A tyrosine, offering both an aromatic face and a hydroxyl group, stands out on one helix of the target, a metagenome-derived all-trans-nonaprenyl-diphosphate synthase (geranyl-diphosphate specific). Beside it, a hydrophobic surface runs toward a cluster of aspartates, and a 94-residue minibinder lays two helices across this site. All structures here are modeled, and every effect on binding is a prediction drawn from them, not a measurement.

Target sequence: MFASCTKAAALSAQVDNEKVELARLFGEYIGICFQIKDDIFDYFDNADIGKPTGNDMFEGKLTLPVLFVLNNGAGEEIKRLAIKVKQRLASHQEISDLVSFTKDNGGILYAQKEMTKYKEKALDLLSLMPDTEVKESLRLYLDYVVDRHK

Starting binder: HDEEEEEEEEEEEEEEEEMVEALEELIEAAKGIRKQLKRLFKEVKKSPKNPELREELIKKIKFLRKALRSIFREIQELIVEIIEMAIKREESSQ

Co-folded model of the target and the binder:
């Protein structure tokens, strides 16, 4: 008798927590999409202007595109470049070389696929919400965040 | 009583609408910043031989990227609050 009543109360509290957790996860997934898009943007700035300025690698940060190539077939020379970047000892030319390697070896494509994966996870969570104007606004925002032509 | 419940529902609807309006304003601000970033990026490509101008443009790009990250953090937090309010309203109506 006690166990049945306690179980019913716990199940009710668990349902409420699951809905709150869905909201938190949706926000987290959309934040991940934005972070990946921002990481990708930094790689094109470096390559297009020929000088990395205020860029993640110049500040000693390695982001998803380069981390992918480092774990997927990068040779020792590229790994040494990445270590120099982490230590903030890499020259502008060495950073440019690592950026080019990353773009040429599928790092950007991988990051774009990861962003799409998290977009789909966010859409799955959104489908569980009531059909309201709030839901539609969130869907439009998510589409805007992950739009690769904007 | 019935009047009291109706007033509480109206207050909750107004709060939700205010949050949605705030979200839309932040989204429009983010769109504006992205548009400025695209324009500044084109200007950097057009001015490869003026190092002072390039450096100034790159500093502005860096600043605007930081501003955009801050706005998206605010959007993310607001989205969580909006969803939590919608859940609370549904529970109250049952």

## Round 1: K45R

Lys45, on the binder's first helix, forms a salt bridge with target Asp48. The calculation is indifferent to arginine here, and the starting design remains the running best. The swap preserves the charge, but the variant cannot be placed reliably enough to tell whether the bridge survives.

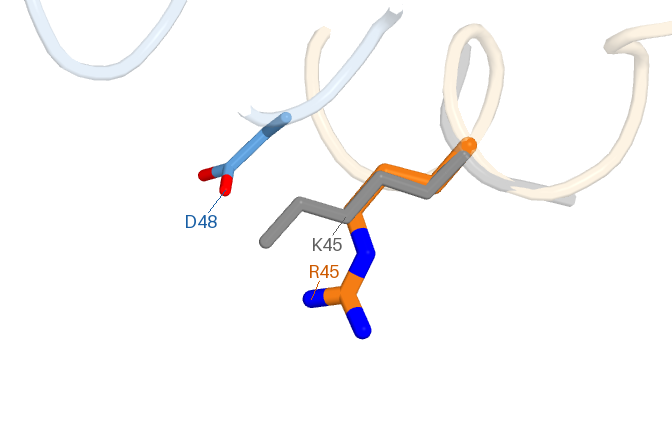
K45R is overlaid on the earlier pose beside target Asp48, with the old side chain gray, the new one orange and the target blue. The close-ups each come from a single predicted structure, whose polar contacts are dashed; the text goes by what most predictions agree on, which may be fewer bonds.

## Round 2: A30G+I83K

Binder Ala30 grazes target Tyr144, while Ile83, on the second helix, nestles among target Ala23, Phe26, Met129 and Leu138. The pair is disfavored by the calculation and yields no dependable pose. A charge in that hydrophobic patch is probably costly, though glycine may also loosen the first helix.

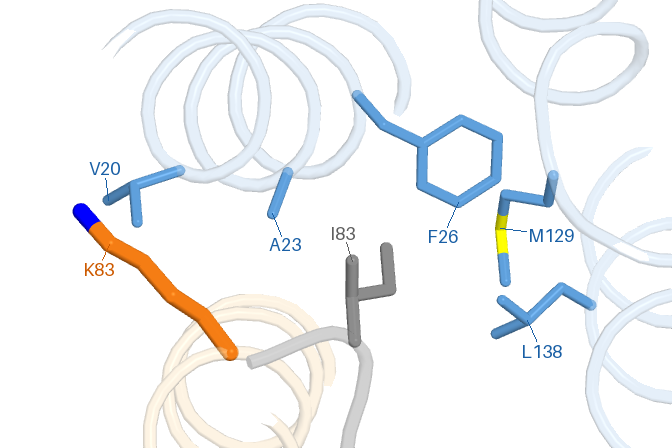
I83K is overlaid on the earlier pose among target Ala23, Phe26, Met129 and Leu138.

## Round 3: E91R

Binder Glu91 lies near another negative charge, target Asp16. Arginine is neither favored nor disfavored, and is not kept. Reversing the charge could relieve repulsion, but the variant's placement is too uncertain to show any new pairing.

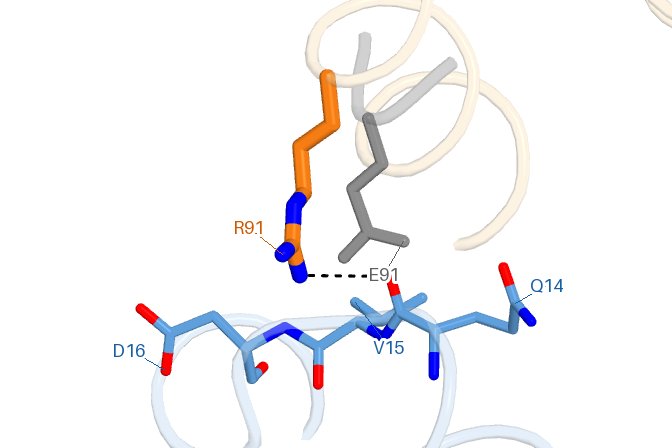
E91R is shown with target Gln14, Val15 and Asp16.

## Round 4: R34Y+R54Q

Binder Arg34 rests against target Tyr144 and the like-charged Lys37, while binder Arg54 hydrogen-bonds to the backbone of target Ile49. The calculation favors the pair, which becomes the running best.

Tyr34 now lies against target Lys37 and Phe41, and Gln54 only brushes target Lys51. Binder Leu37, Lys62 and Ile75 gain contacts with target Phe41, Asn55 and Phe34, respectively. Trading a repelled charge for a neutral ring plausibly helps, but neither swap is tested alone.

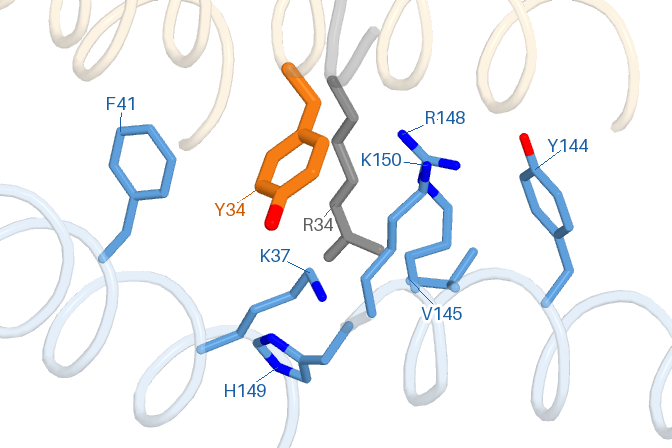
R34Y is shown with target Lys37, Phe41, Tyr144 and Arg148.

## Round 5: K35R+R65E

Binder Lys35 has no lasting contact with the target, whereas Arg65 forms salt bridges with target Asp38, Asp42 and Asp56. This combination is strongly disfavored, and no trustworthy pose emerges. The likeliest cause is a carboxylate facing the aspartate cluster, although K35R may contribute.

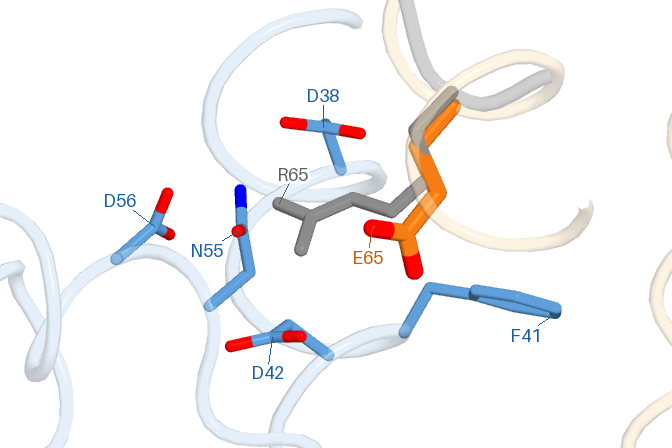
R65E is overlaid on the earlier pose near target Asp38, Asp42 and Asp56.

## Round 6: V20Y

Val20, on the binder's first helix, does not consistently touch the target. The calculation disfavors tyrosine here. The larger ring may crowd its surroundings, but without a reliable pose the cause stays open.

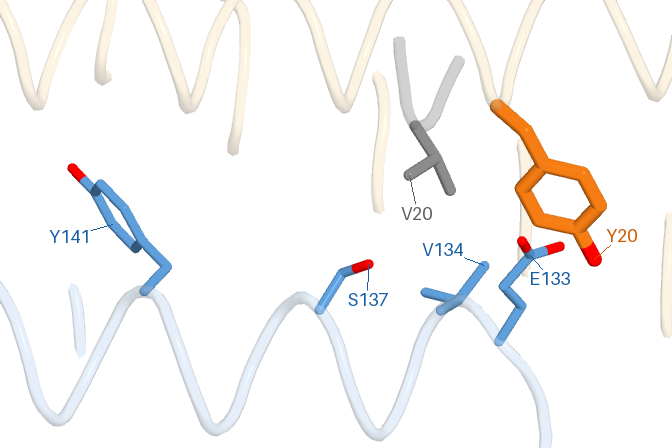
V20Y is shown with target Glu133, Val134, Ser137 and Tyr141.

## Round 7: K38V+R65F

In the running best, binder Lys38 has no stable partner, and Arg65 pairs with the target's aspartate cluster. The swaps are heavily disfavored, leaving the binder's placement unresolved. Phenylalanine supplies bulk without charge, so lost salt bridges could explain both this result and round 5, though Arg65 is not changed alone in either.

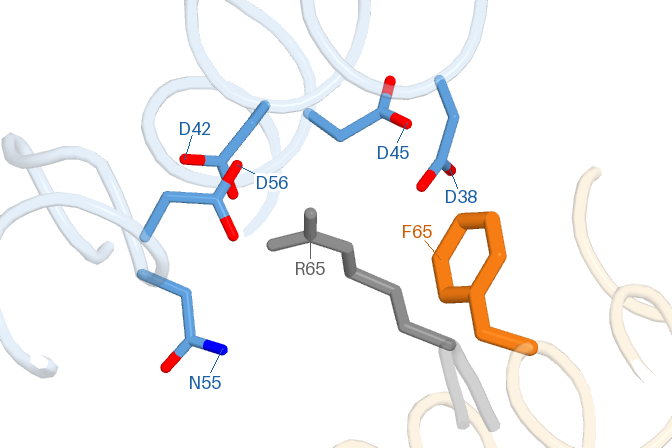
R65F is shown with target Asp38, Asp42, Asp45 and Asp56.

## Round 8: I58F

Binder Ile58 leans on target Thr53. The calculation has no clear preference, so isoleucine stays. Phe58 finds no regular partner, while other second-helix contacts come and go, suggesting that the touch on Thr53 matters little.

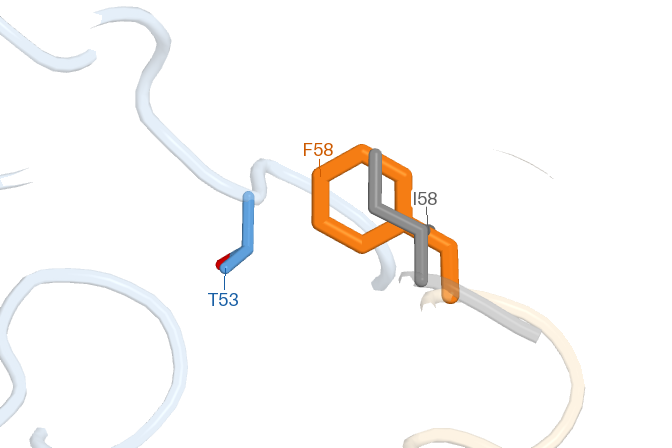
I58F is shown with target Thr53.

## Round 9: K38R

Binder Lys38, which lacks a settled target contact, now changes alone. The variant comes out about level with the running best and is set aside. Arg38 approaches the like-charged target Arg148, and binder Lys62 loses touch with target Asn55, apparently at little cost.

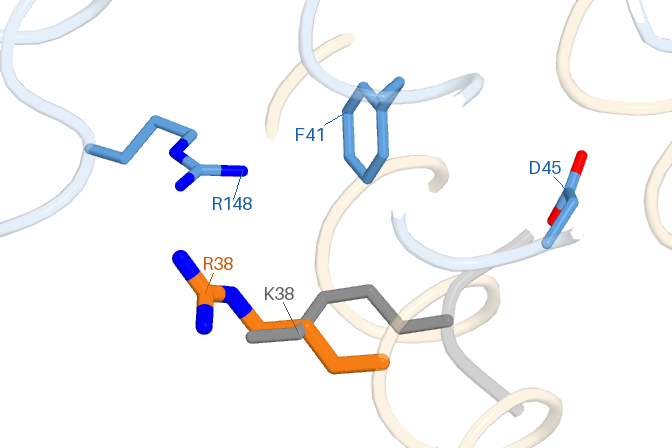
K38R is shown with target Phe41, Asp45 and Arg148.

## Round 10: I87L

Binder Ile87 sits against target Lys19. Leucine is favored by the calculation and joins the running best. It touches the same lysine, so the contacts do not explain the gain; leucine's greater helix propensity is one possibility.

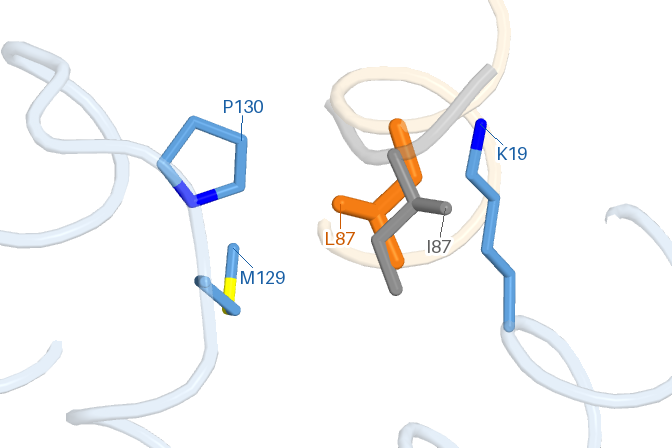
I87L is shown with target Lys19, Met129 and Pro130.

## Round 11: K31F+V80Y

Binder Lys31 lies along target Tyr144, and binder Val80 meets target Ala23. The calculation disfavors the two aromatics by a wide margin.

Phe31 touches target Tyr144 and Lys150, and Tyr80 reaches target Gly27. Meanwhile, salt bridges from binder Lys62 to target Glu59 and from binder Arg65 to target Asp56 disappear. Added bulk may shift the binder off these acidic partners, but either swap could be responsible.

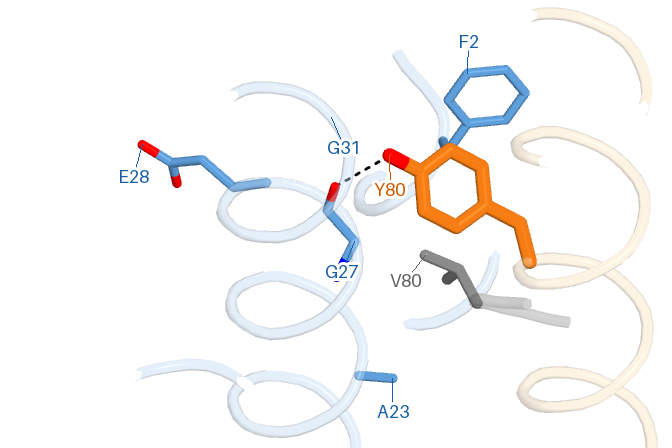
V80Y is shown with target Ala23, Gly27, Glu28 and Gly31.

## Round 12: A30E

Binder Ala30 makes no persistent target contact in the running best. Glutamate is strongly favored and is carried forward.

Glu30 lies against target Tyr141 and hydrogen-bonds to it. Binder Leu68 also gains contact with target Phe34, and binder Phe72 with target Ile30 and Gly31. A carboxylate is a good acceptor for a tyrosine hydroxyl, and this link probably helps seat the neighboring hydrophobic residues.

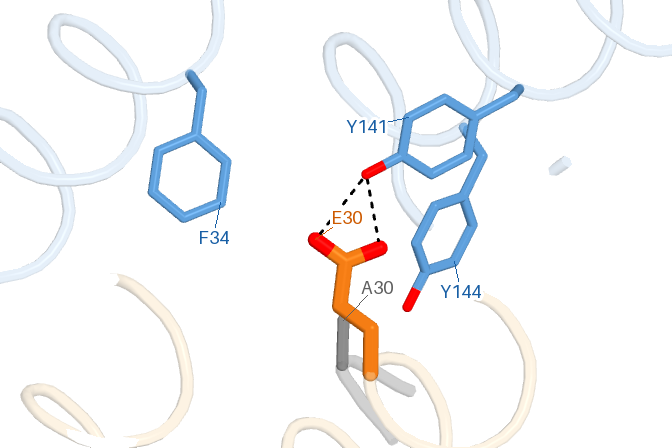
A30E is shown with target Phe34, Tyr141 and Tyr144.

## Round 13: E90Q+E91W

Binder Glu90 touches target Pro130, while Glu91 forms a salt bridge with target Lys19 close to target Asp16. The calculation finds little difference, and both glutamates stay. Gln90 keeps the proline contact, and Trp91 covers target Val15 and Lys19. New packing and reduced repulsion may offset the lost bridge.

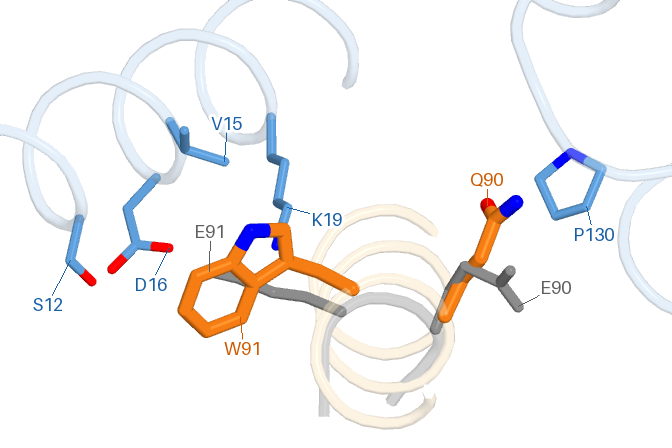
E90Q+E91W is shown with target Val15, Asp16, Lys19 and Pro130.

## Round 14: E16L+E30L

Binder Glu16 skims target Val134, and Glu30 holds its hydrogen bond to target Tyr141. The two leucines are disfavored.

Leu16 still only skims Val134, and Leu30 scarcely reaches target Tyr144 and Val145. Tyr141 trades binder Phe72, Ile75 and Ile79 for binder Leu23 and Glu24, hydrogen-bonding to the latter. This suggests that Glu30 holds the ring where the second helix can meet it, though E16L may share in the loss.

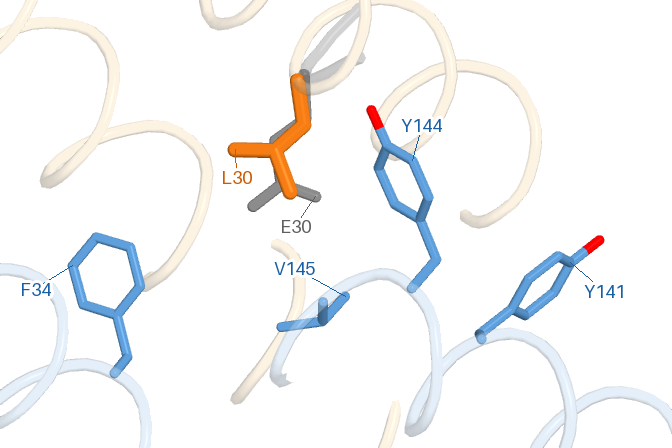
E30L is shown with target Phe34, Tyr141, Tyr144 and Val145.

## Round 15: F41M+I83A

The binder's Phe41 contacts the target's own Phe41 and Asp45, while binder Ile83 occupies the hydrophobic patch from round 2. The calculation rates the variant about even, leaving the running best unchanged.

Met41 keeps both partners. Ala83 retains target Ala23 and Phe26 but gives up Met129 and Leu138. Binder Ile79, Ala86 and Leu87 pick up target Ile30, Met129 and Ala23, respectively, which may compensate for the smaller side chain.

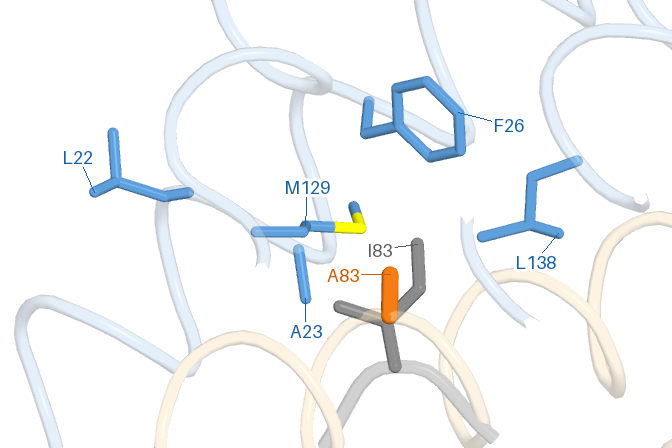
I83A is shown with target Ala23, Phe26, Met129 and Leu138.

## Round 16: I27V

Binder Ile27 presses against target Tyr141. Valine is neither favored nor disfavored, so isoleucine remains. Val27 still reaches the tyrosine, suggesting that the extra carbon is dispensable, although binder Arg69 loses contact with target Phe34.

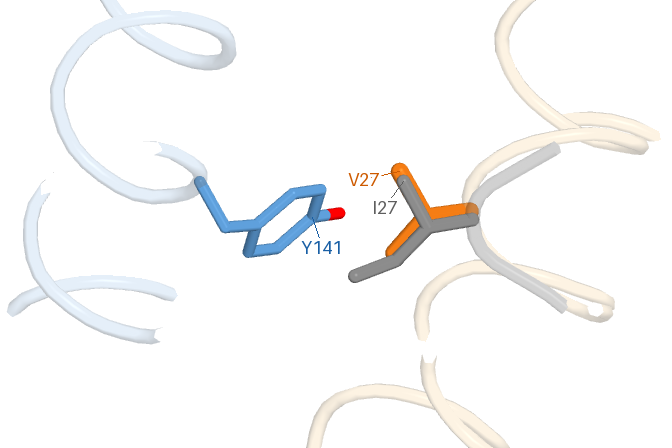
I27V is shown with target Tyr141.

## What the target wants

The overall best design carries A30E+R34Y+R54Q+I87L. The calculation strongly favors it over the start and predicts its interface with confidence.

Final binder: HDEEEEEEEEEEEEEEEEMVEALEELIEAEKGIYKQLKRLFKEVKKSPKNPELQEELIKKIKFLRKALRSIFREIQELIVEIIEMALKREESSQ

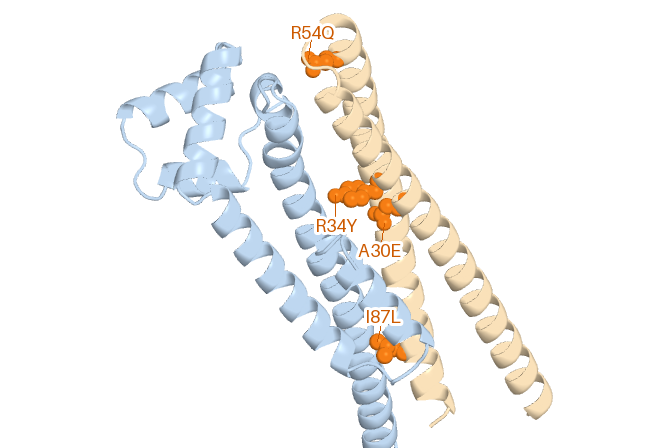
The final complex shows the target in pale blue and the binder in pale orange, with side chains that differ from the start as orange spheres.

The predictions favor a binder that serves both sides of target Tyr141's chemistry: glutamate at binder position 30 for a hydrogen bond, and hydrophobic side chains at 27, 72, 75 and 79 around the ring. Binder Leu68 and Ile83 extend this nonpolar face over target Phe34 and Phe26, and leucine is preferred to isoleucine at 87.

The target's acidic region appears to need positive partners, chiefly binder Arg65, flanked by Lys62 and Arg69. Tyrosine at binder position 34, which in the final model hydrogen-bonds to target Arg148, is favored together with glutamine at 54. Binder positions 38, 41, 58, 90 and 91 show some latitude, and a smaller nonpolar residue is tolerated at 27 or 83.

The predictions argue against tyrosine at binder position 20. On the evidence of paired swaps only, they also discourage removing the positive charge at 65, placing lysine at 83, using glycine or leucine at 30, and adding aromatic bulk at 31 and 80 together.